Client: The target is the UPF0178 protein HMPREF9488_02140, and I have two sequences.
Target: MRLLIDGDACPNKEEVKNLAQKYGIEMIVFADYAHLLEDDYYHVVHCEVGRDSVDMQIINQARPYDLVVTQDYGLASLLLGKQVKVIHVSGMIINIDNIDQLLMSRYISAKQRRAQKHLKGPSKRTLEIKNKFLNTLENLLENKDII
Starting nanobody: EVQLVESGGGLVQPGGSLRLSCAASGRTDSLLIMAWFRQAPGQEREFVAGIVVLSGSTLYADSVRGRFTNSRDNSKNTLYLQMNSLRAEDTAVYYCAADLPLGYSSDDGEDNFDYWGQGTLVTVSS
Both the structures and the outcomes discussed here are computed from models of the complex, not measured.

Client: Numbering runs straight along each chain. The first mutant combines Leu102 to Lys and Asn112 to Trp, both in the binder's CDR3. Leu102 lies against the target's Asp55, Met56 and Leu78, while Asn112 only grazes Arg106. How does it fare?

Consultant: It ranks far lower than the starting design, which remains the best design so far. The model gives no pose reliable enough to read new contacts. Lysine puts a charge where leucine met the greasy Met56 and Leu78, a plausible cause, though the tryptophan came along too.

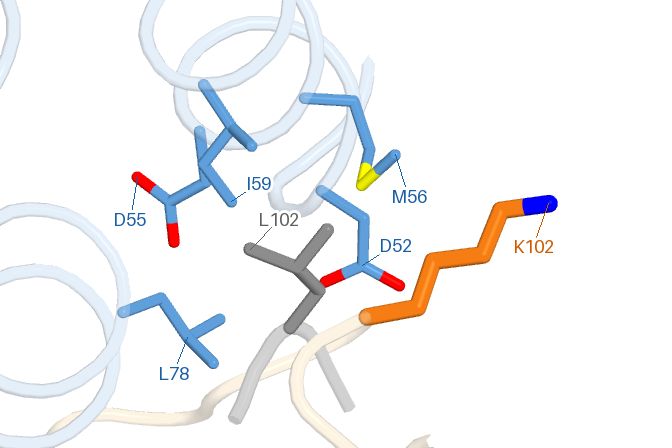
Close-up of Leu102 to Lys, with the old side chain in gray, the new one in orange and target residues including Asp55, Met56 and Leu78 in blue. Throughout, dashed lines are the polar contacts of just the one model drawn; some don't hold up in repeat predictions, and the text doesn't count them.

Client: Next, four mutations: Ser55 to Asn and Leu59 to Val in CDR2, Gly103 to Tyr and Asp107 to Glu in CDR3. Ser55 hydrogen-bonds to the target's Asp100, Leu59 packs against Met104, Gly103 brushes Asp52, and Asp107 has no lasting contact.

Consultant: The modelled interface deteriorates badly, and the starting design is kept. Again the pose is too uncertain to show what replaced those contacts. Tyrosine is far bulkier than glycine, which may matter, but the four mutations can't be separated.

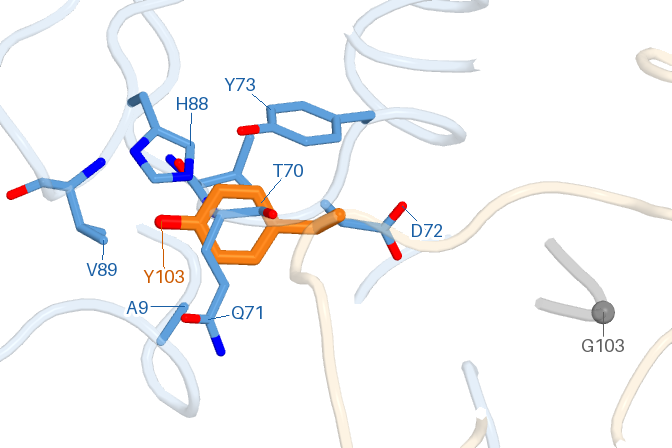
Close-up of Gly103 to Tyr, laid onto the earlier design's pose, near the target's Gln71, Asp72 and Tyr73.

Client: What about Ser105 to Asn with Gly109 to Asp, both in CDR3? Ser105 touches nothing steadily, and Gly109 skims the target's Ala110 and Arg113.

Consultant: This pair is predicted to be neutral, so the starting design stays. Asn105 now grazes the target's Arg51, while Asp109 finds no steady partner. One faint contact gained and another lost fits the flat result.

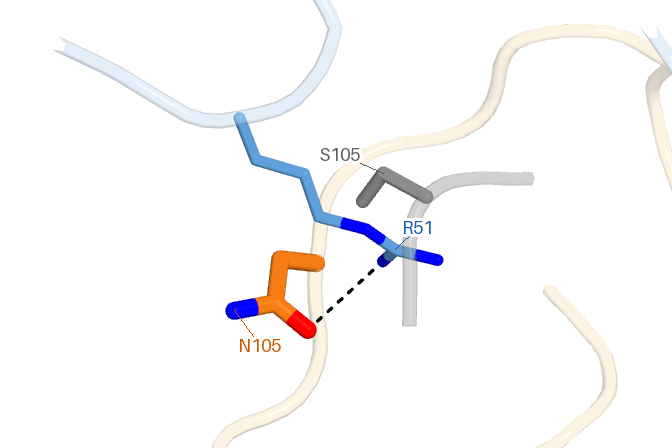
Close-up of Ser105 to Asn, with the old binder laid onto the new pose, beside the target's Arg51.

Client: Suppose Ser105 to Asn is paired instead with Glu110 to Gly, also in CDR3. Neither original residue holds a steady contact.

Consultant: That mutant ranks higher and becomes the best design so far, carrying Asn105 and Gly110 forward. Asn105 lightly touches the target's Arg51 and Arg106; Gly110 does the same with Arg106 and Tyr107. The smaller glycine may allow a closer approach, but such slight contacts don't fully explain the gain.

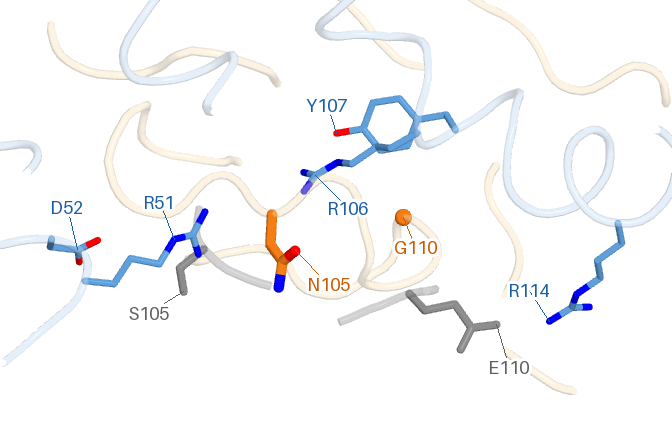
Close-up of Ser105 to Asn and Glu110 to Gly, near the target's Arg51, Arg106 and Tyr107.

Client: On that design, Pro101 becomes Ile and Gly109 becomes Asp. Pro101, in CDR3, sits against the target's Gly74 and Leu78; Gly109 grazes Ala110.

Consultant: The pair is predicted to be harmful, and neither mutation is kept. Ile101 still meets Leu78 but loses Gly74. Asp109 gains a salt bridge with the target's Arg113, so an added charge pair doesn't guarantee a better rank. The lost proline contact is a possible reason.

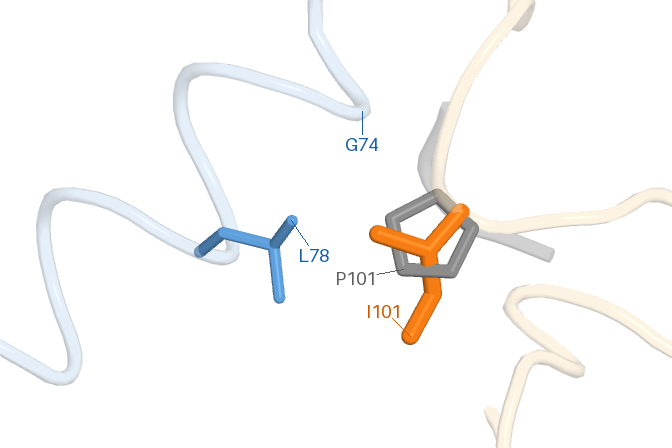
Close-up of Pro101 to Ile, facing the target's Gly74 and Leu78.

Client: Now three CDR3 mutations: Pro101 to Lys, Ser106 to Tyr and Phe113 to Trp. Pro101 rests on Gly74 and Leu78, Ser106 brushes Arg106, and Phe113 stacks its bulk against Tyr107, all on the target.

Consultant: The modelled interaction gets much weaker, so the best design so far is unchanged. No trustworthy pose emerges. Lysine's charge suits Leu78 poorly, and two larger aromatics may crowd the loop, but the blame can't be divided.

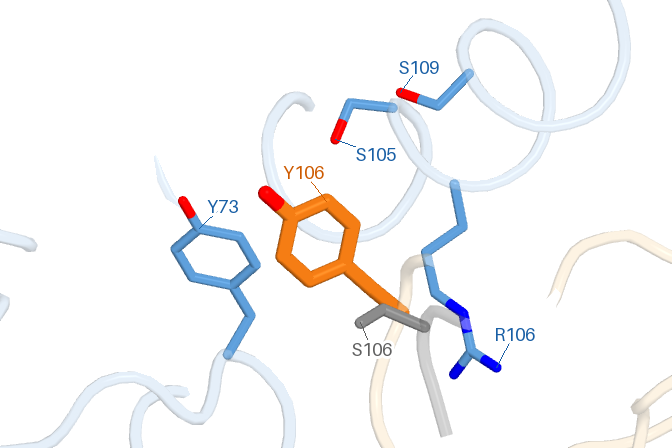
Close-up of Ser106 to Tyr, near the target's Tyr73, Ser105 and Arg106.

Client: And Gly50 to Met and Ser55 to Gly in CDR2, with Leu102 to Gly and Asn105 to Thr in CDR3? Gly50 skims the target's Met104, Ser55 hydrogen-bonds to Asp100, Leu102 contacts Met56, Leu75 and Leu78, and Asn105 grazes Arg51 and Arg106.

Consultant: It ranks far lower and is dropped. The new contacts can't be read with confidence. Glycine has no side chain to replace either the serine's hydrogen bond or the leucine's greasy surface, so both losses are suspects.

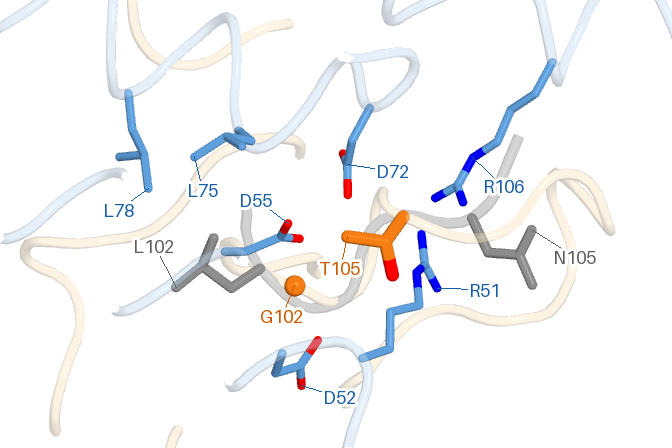
Close-up of Leu102 to Gly and Asn105 to Thr, laid onto the earlier design's pose, near the target's Arg51, Leu75, Leu78 and Arg106.

Client: Another four: Leu32 to Phe in CDR1, Gly50 to Trp and Ser57 to Ala in CDR2, and Leu102 to Ile in CDR3. Leu32 covers the target's Leu103, Gly50 brushes Met104, Ser57 packs on and hydrogen-bonds to Asp100, and Leu102 meets Met56, Leu75 and Leu78.

Consultant: The combination is predicted to be strongly deleterious, leaving the best design so far in place. Its pose is also unreliable. Alanine can't make the hydrogen bond of Ser57's side chain, and tryptophan is a huge step up from glycine; either could contribute.

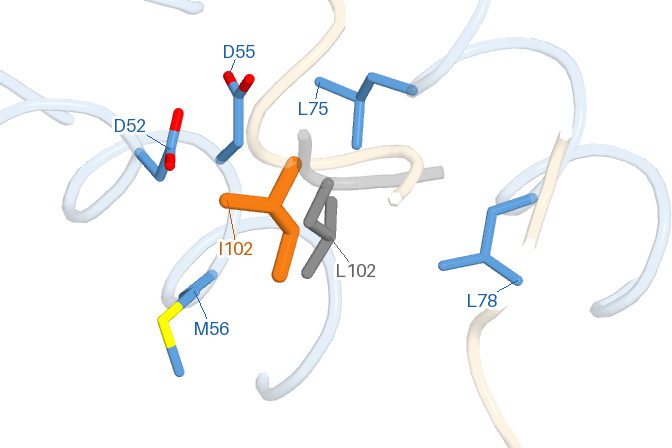
Close-up of Leu102 to Ile, near the target's Met56, Leu75 and Leu78.

Client: How about Ile51 to Trp and Leu59 to Tyr in CDR2, with Pro101 to His and Gly110 to Phe in CDR3? Ile51 grazes the target's Met104, Leu59 packs on Met104 and Ile108, Pro101 on Gly74 and Leu78, and Gly110 skims Arg106 and Tyr107.

Consultant: This mutant ranks lower, and nothing is carried over. Tyr59 actually gains: it reaches Asp100 and Gln101, keeps Met104, and its side chain hydrogen-bonds to Gln101's backbone. Trp51 still only grazes Met104, His101 keeps Leu78 alone, and Phe110 moves to Ala110. The lost contacts with Ile108 and Gly74 may outweigh the gains.

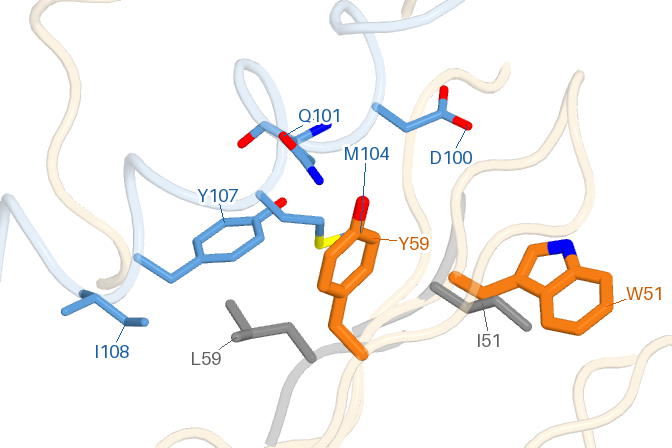
Close-up of Leu59 to Tyr and Ile51 to Trp, near the target's Asp100, Gln101, Met104 and Ile108.

Client: Three in CDR3 next: Asp107 to Gly, Gly109 to Asp and Phe113 to Met. Asp107 has no steady contact, Gly109 brushes the target's Ala110, and Phe113 packs on Tyr107.

Consultant: The modelled interface improves, making this the best design so far, with all three mutations retained. Asp109 forms a salt bridge with the target's Arg113, and Met113 stays against Tyr107. Opposite charges offer a likely reason, though the same bridge appeared beside Ile101 without a gain.

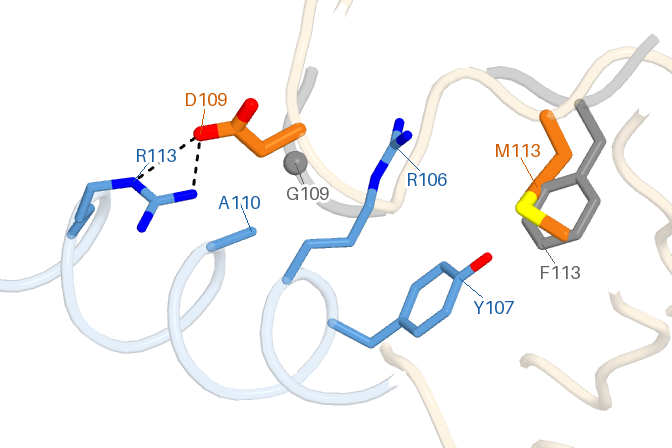
Close-up of Gly109 to Asp and Phe113 to Met, near the target's Arg106, Tyr107, Ala110 and Arg113.

Client: Then Leu32 to Trp in CDR1, with Tyr104 to Glu and Asp109 to Ile in CDR3. Leu32 covers the target's Leu103. Tyr104 touches Tyr73, Gly74, Leu103 and Arg106, its side chain hydrogen-bonding to Leu103's backbone and its own backbone to Arg106. Asp109 pairs with Arg113.

Consultant: A steep drop in rank follows, and all three are discarded. The model can't place this mutant dependably. Glutamate lacks tyrosine's aromatic ring, and isoleucine has no charge to offer Arg113, so two useful chemistries probably disappear together.

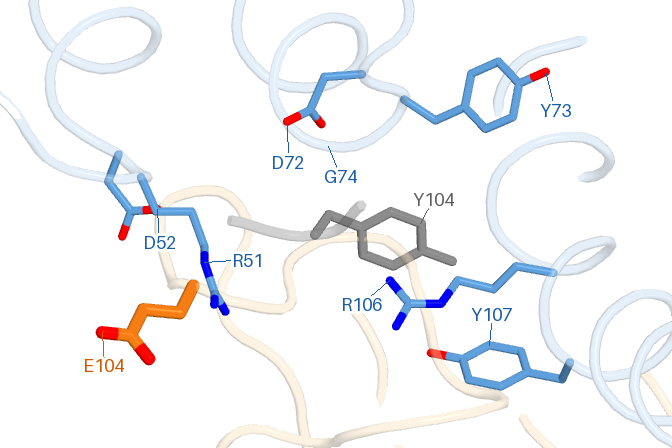
Close-up of Tyr104 to Glu, laid onto the earlier design's pose, near the target's Tyr73, Gly74 and Arg106.

Client: What of Gly103 to Thr, Ser106 to Asp, Asp111 to Thr and Asp114 to Ala, all in CDR3? Gly103 lightly touches the target's Asp52, Asp55 and Asp72, Ser106 grazes Arg106, and the other two touch nothing steadily.

Consultant: It ranks higher and takes over as the best design so far, with all four mutations carried forward. Asp106 packs on the target's Tyr73, and its backbone hydrogen-bonds to Arg113. Leu59 also gains Tyr107, while Asp109 loses its bridge to Arg113. The other three new residues make no steady contact. Position 106 is the likeliest contributor, but nothing isolates it.

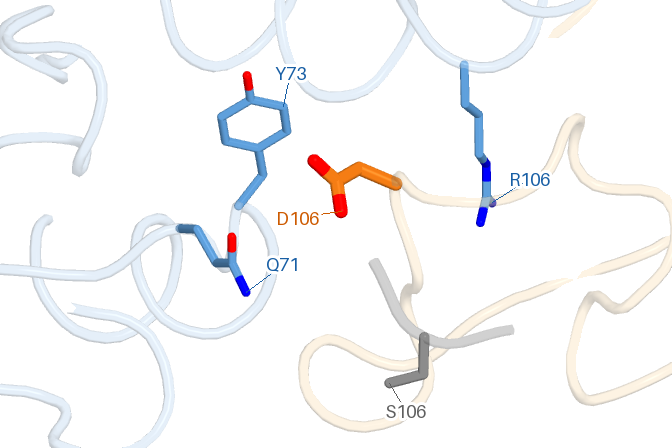
Close-up of Ser106 to Asp, with the old binder laid onto the new pose, near the target's Gln71, Tyr73 and Arg106.

Client: From there, Leu102 becomes Ile and Asp106 becomes Ser. Leu102 packs on the target's Leu78; Asp106 has the contacts you just described.

Consultant: The pair is predicted to be severely harmful and is rejected. Ile102 touches more, adding Asp55 and Met56, but Ser106 holds nothing steady and the whole pose shifts. Tyr104 loses Tyr73 and Leu59 loses Tyr107, even as Asp99 gains Tyr107. The lost contacts fit the drop better than isoleucine's own contacts do.

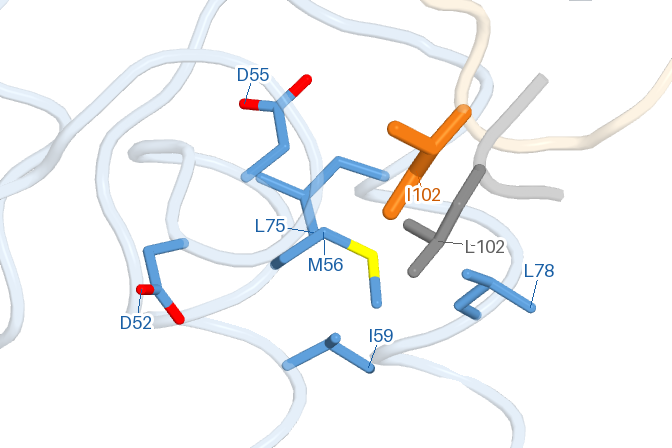
Close-up of Leu102 to Ile, near the target's Asp55, Met56 and Leu78.

Client: And Asp108 to Tyr with Gly110 to Ala, in CDR3? Asp108 brushes the target's Arg106 and Arg113, and Gly110 brushes Arg106 and Tyr107.

Consultant: The modelled interaction becomes far weaker, so neither is adopted. Yet Tyr108 packs on and hydrogen-bonds to Arg106, while Ala110 barely meets Tyr107. The binder shifts, costing Val52 its contact with Leu103, Leu59 its contact with Tyr107 and Tyr104 its contact with Tyr73. Losing a negative charge near two arginines may also hurt.

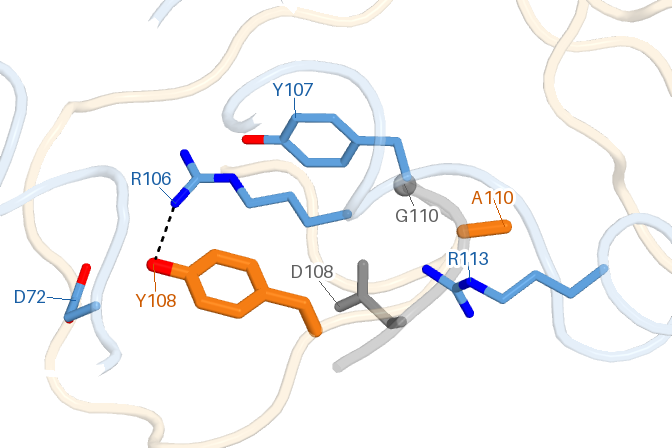
Close-up of Asp108 to Tyr and Gly110 to Ala, near the target's Arg106, Tyr107 and Arg113.

Client: Consider larger aromatics: Leu32 to Trp in CDR1 and Leu102 to Phe in CDR3. They replace leucines resting on the target's Leu103 and Leu78, respectively.

Consultant: This mutant falls far down the ranking, and the best design so far holds. With no dependable pose, the contacts can't explain why. Both replacements remain hydrophobic, so added size is the more natural suspect.

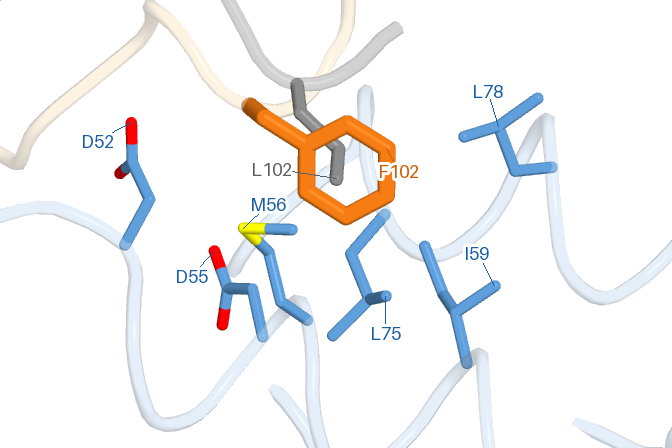
Close-up of Leu102 to Phe, near the target's Met56, Leu75 and Leu78.

Client: And Ile33 to Phe in CDR1 with Leu102 to Trp? Ile33 packs on the target's Leu103, Met104 and Tyr107; Leu102 on Leu78.

Consultant: The modelled interface again deteriorates sharply, and both mutations are set aside. Phe33 keeps only Tyr107. Trp102 holds Leu78 and adds Asp52, but Asp106's backbone loses its hydrogen bond to Arg113. Greater bulk may disturb the fit around both positions.

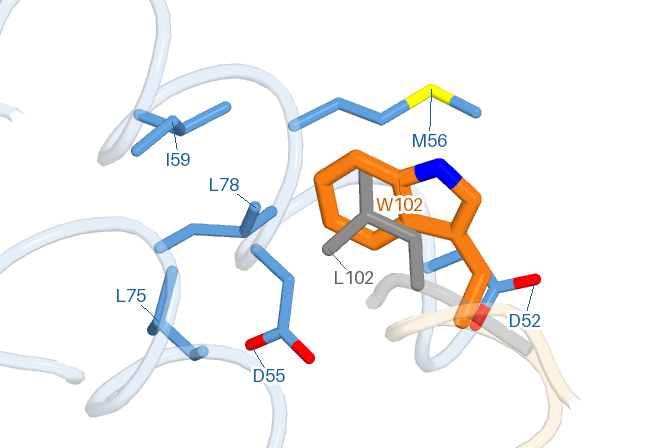
Close-up of Leu102 to Trp, near the target's Asp52, Met56 and Leu78.

Client: Which design is best overall?

Consultant: The mutant that introduced Thr103, Asp106, Thr111 and Ala114, on top of Asn105, Gly107, Asp109, Gly110 and Met113. It ranks far higher than the start, with moderate confidence in its modelled interface, where Asp109 now pairs with the target's Arg114.
Final design: EVQLVESGGGLVQPGGSLRLSCAASGRTDSLLIMAWFRQAPGQEREFVAGIVVLSGSTLYADSVRGRFTNSRDNSKNTLYLQMNSLRAEDTAVYYCAADLPLTYNDGDDGTNMAYWGQGTLVTVSS

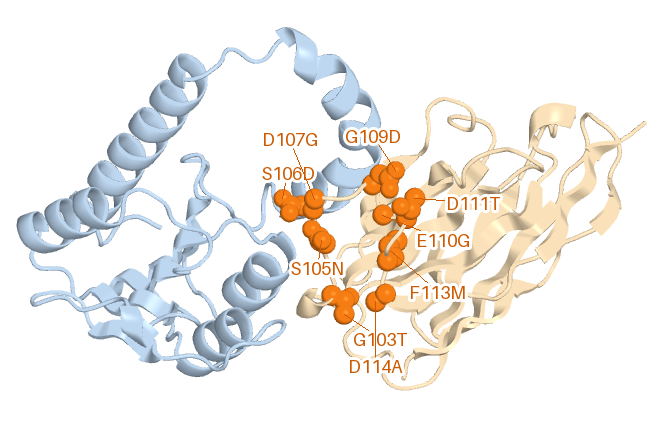
The whole final complex, with the target in pale blue, the binder in pale orange and the side chains that differ from the start as orange spheres.

Client: So what does this target want from a binder?

Consultant: The predictions favor a greasy core: Leu32, Ile33 and Leu59 over the target's Leu103, Met104, Tyr107 and Ile108, with Pro101 and Leu102 on Leu78. Every replacement tried at these five positions ranks lower, always in company, so keeping them is the safer choice. At 102 that covers charged, missing, reshaped and larger side chains alike.

Ser55 and Ser57 suit Asp100 with small, hydrogen-bonding side chains. Tyr104 offers an aromatic surface to Tyr73 and Arg106. Acids suit the arginines: Asp99 meets Arg106, and Asp109 meets Arg114, though Asp109's benefit depends on its companions. Asp106 looks useful, mainly through Tyr73 and its backbone. Met113 works against Tyr107, and glycine is favored at 110, where phenylalanine and alanine both sit in lower-ranked mutants.

What to avoid, on these predictions, is lysine against Leu78, bulky residues at Gly50, and trading away the contacts of Tyr104 or Leu59 for one new contact elsewhere.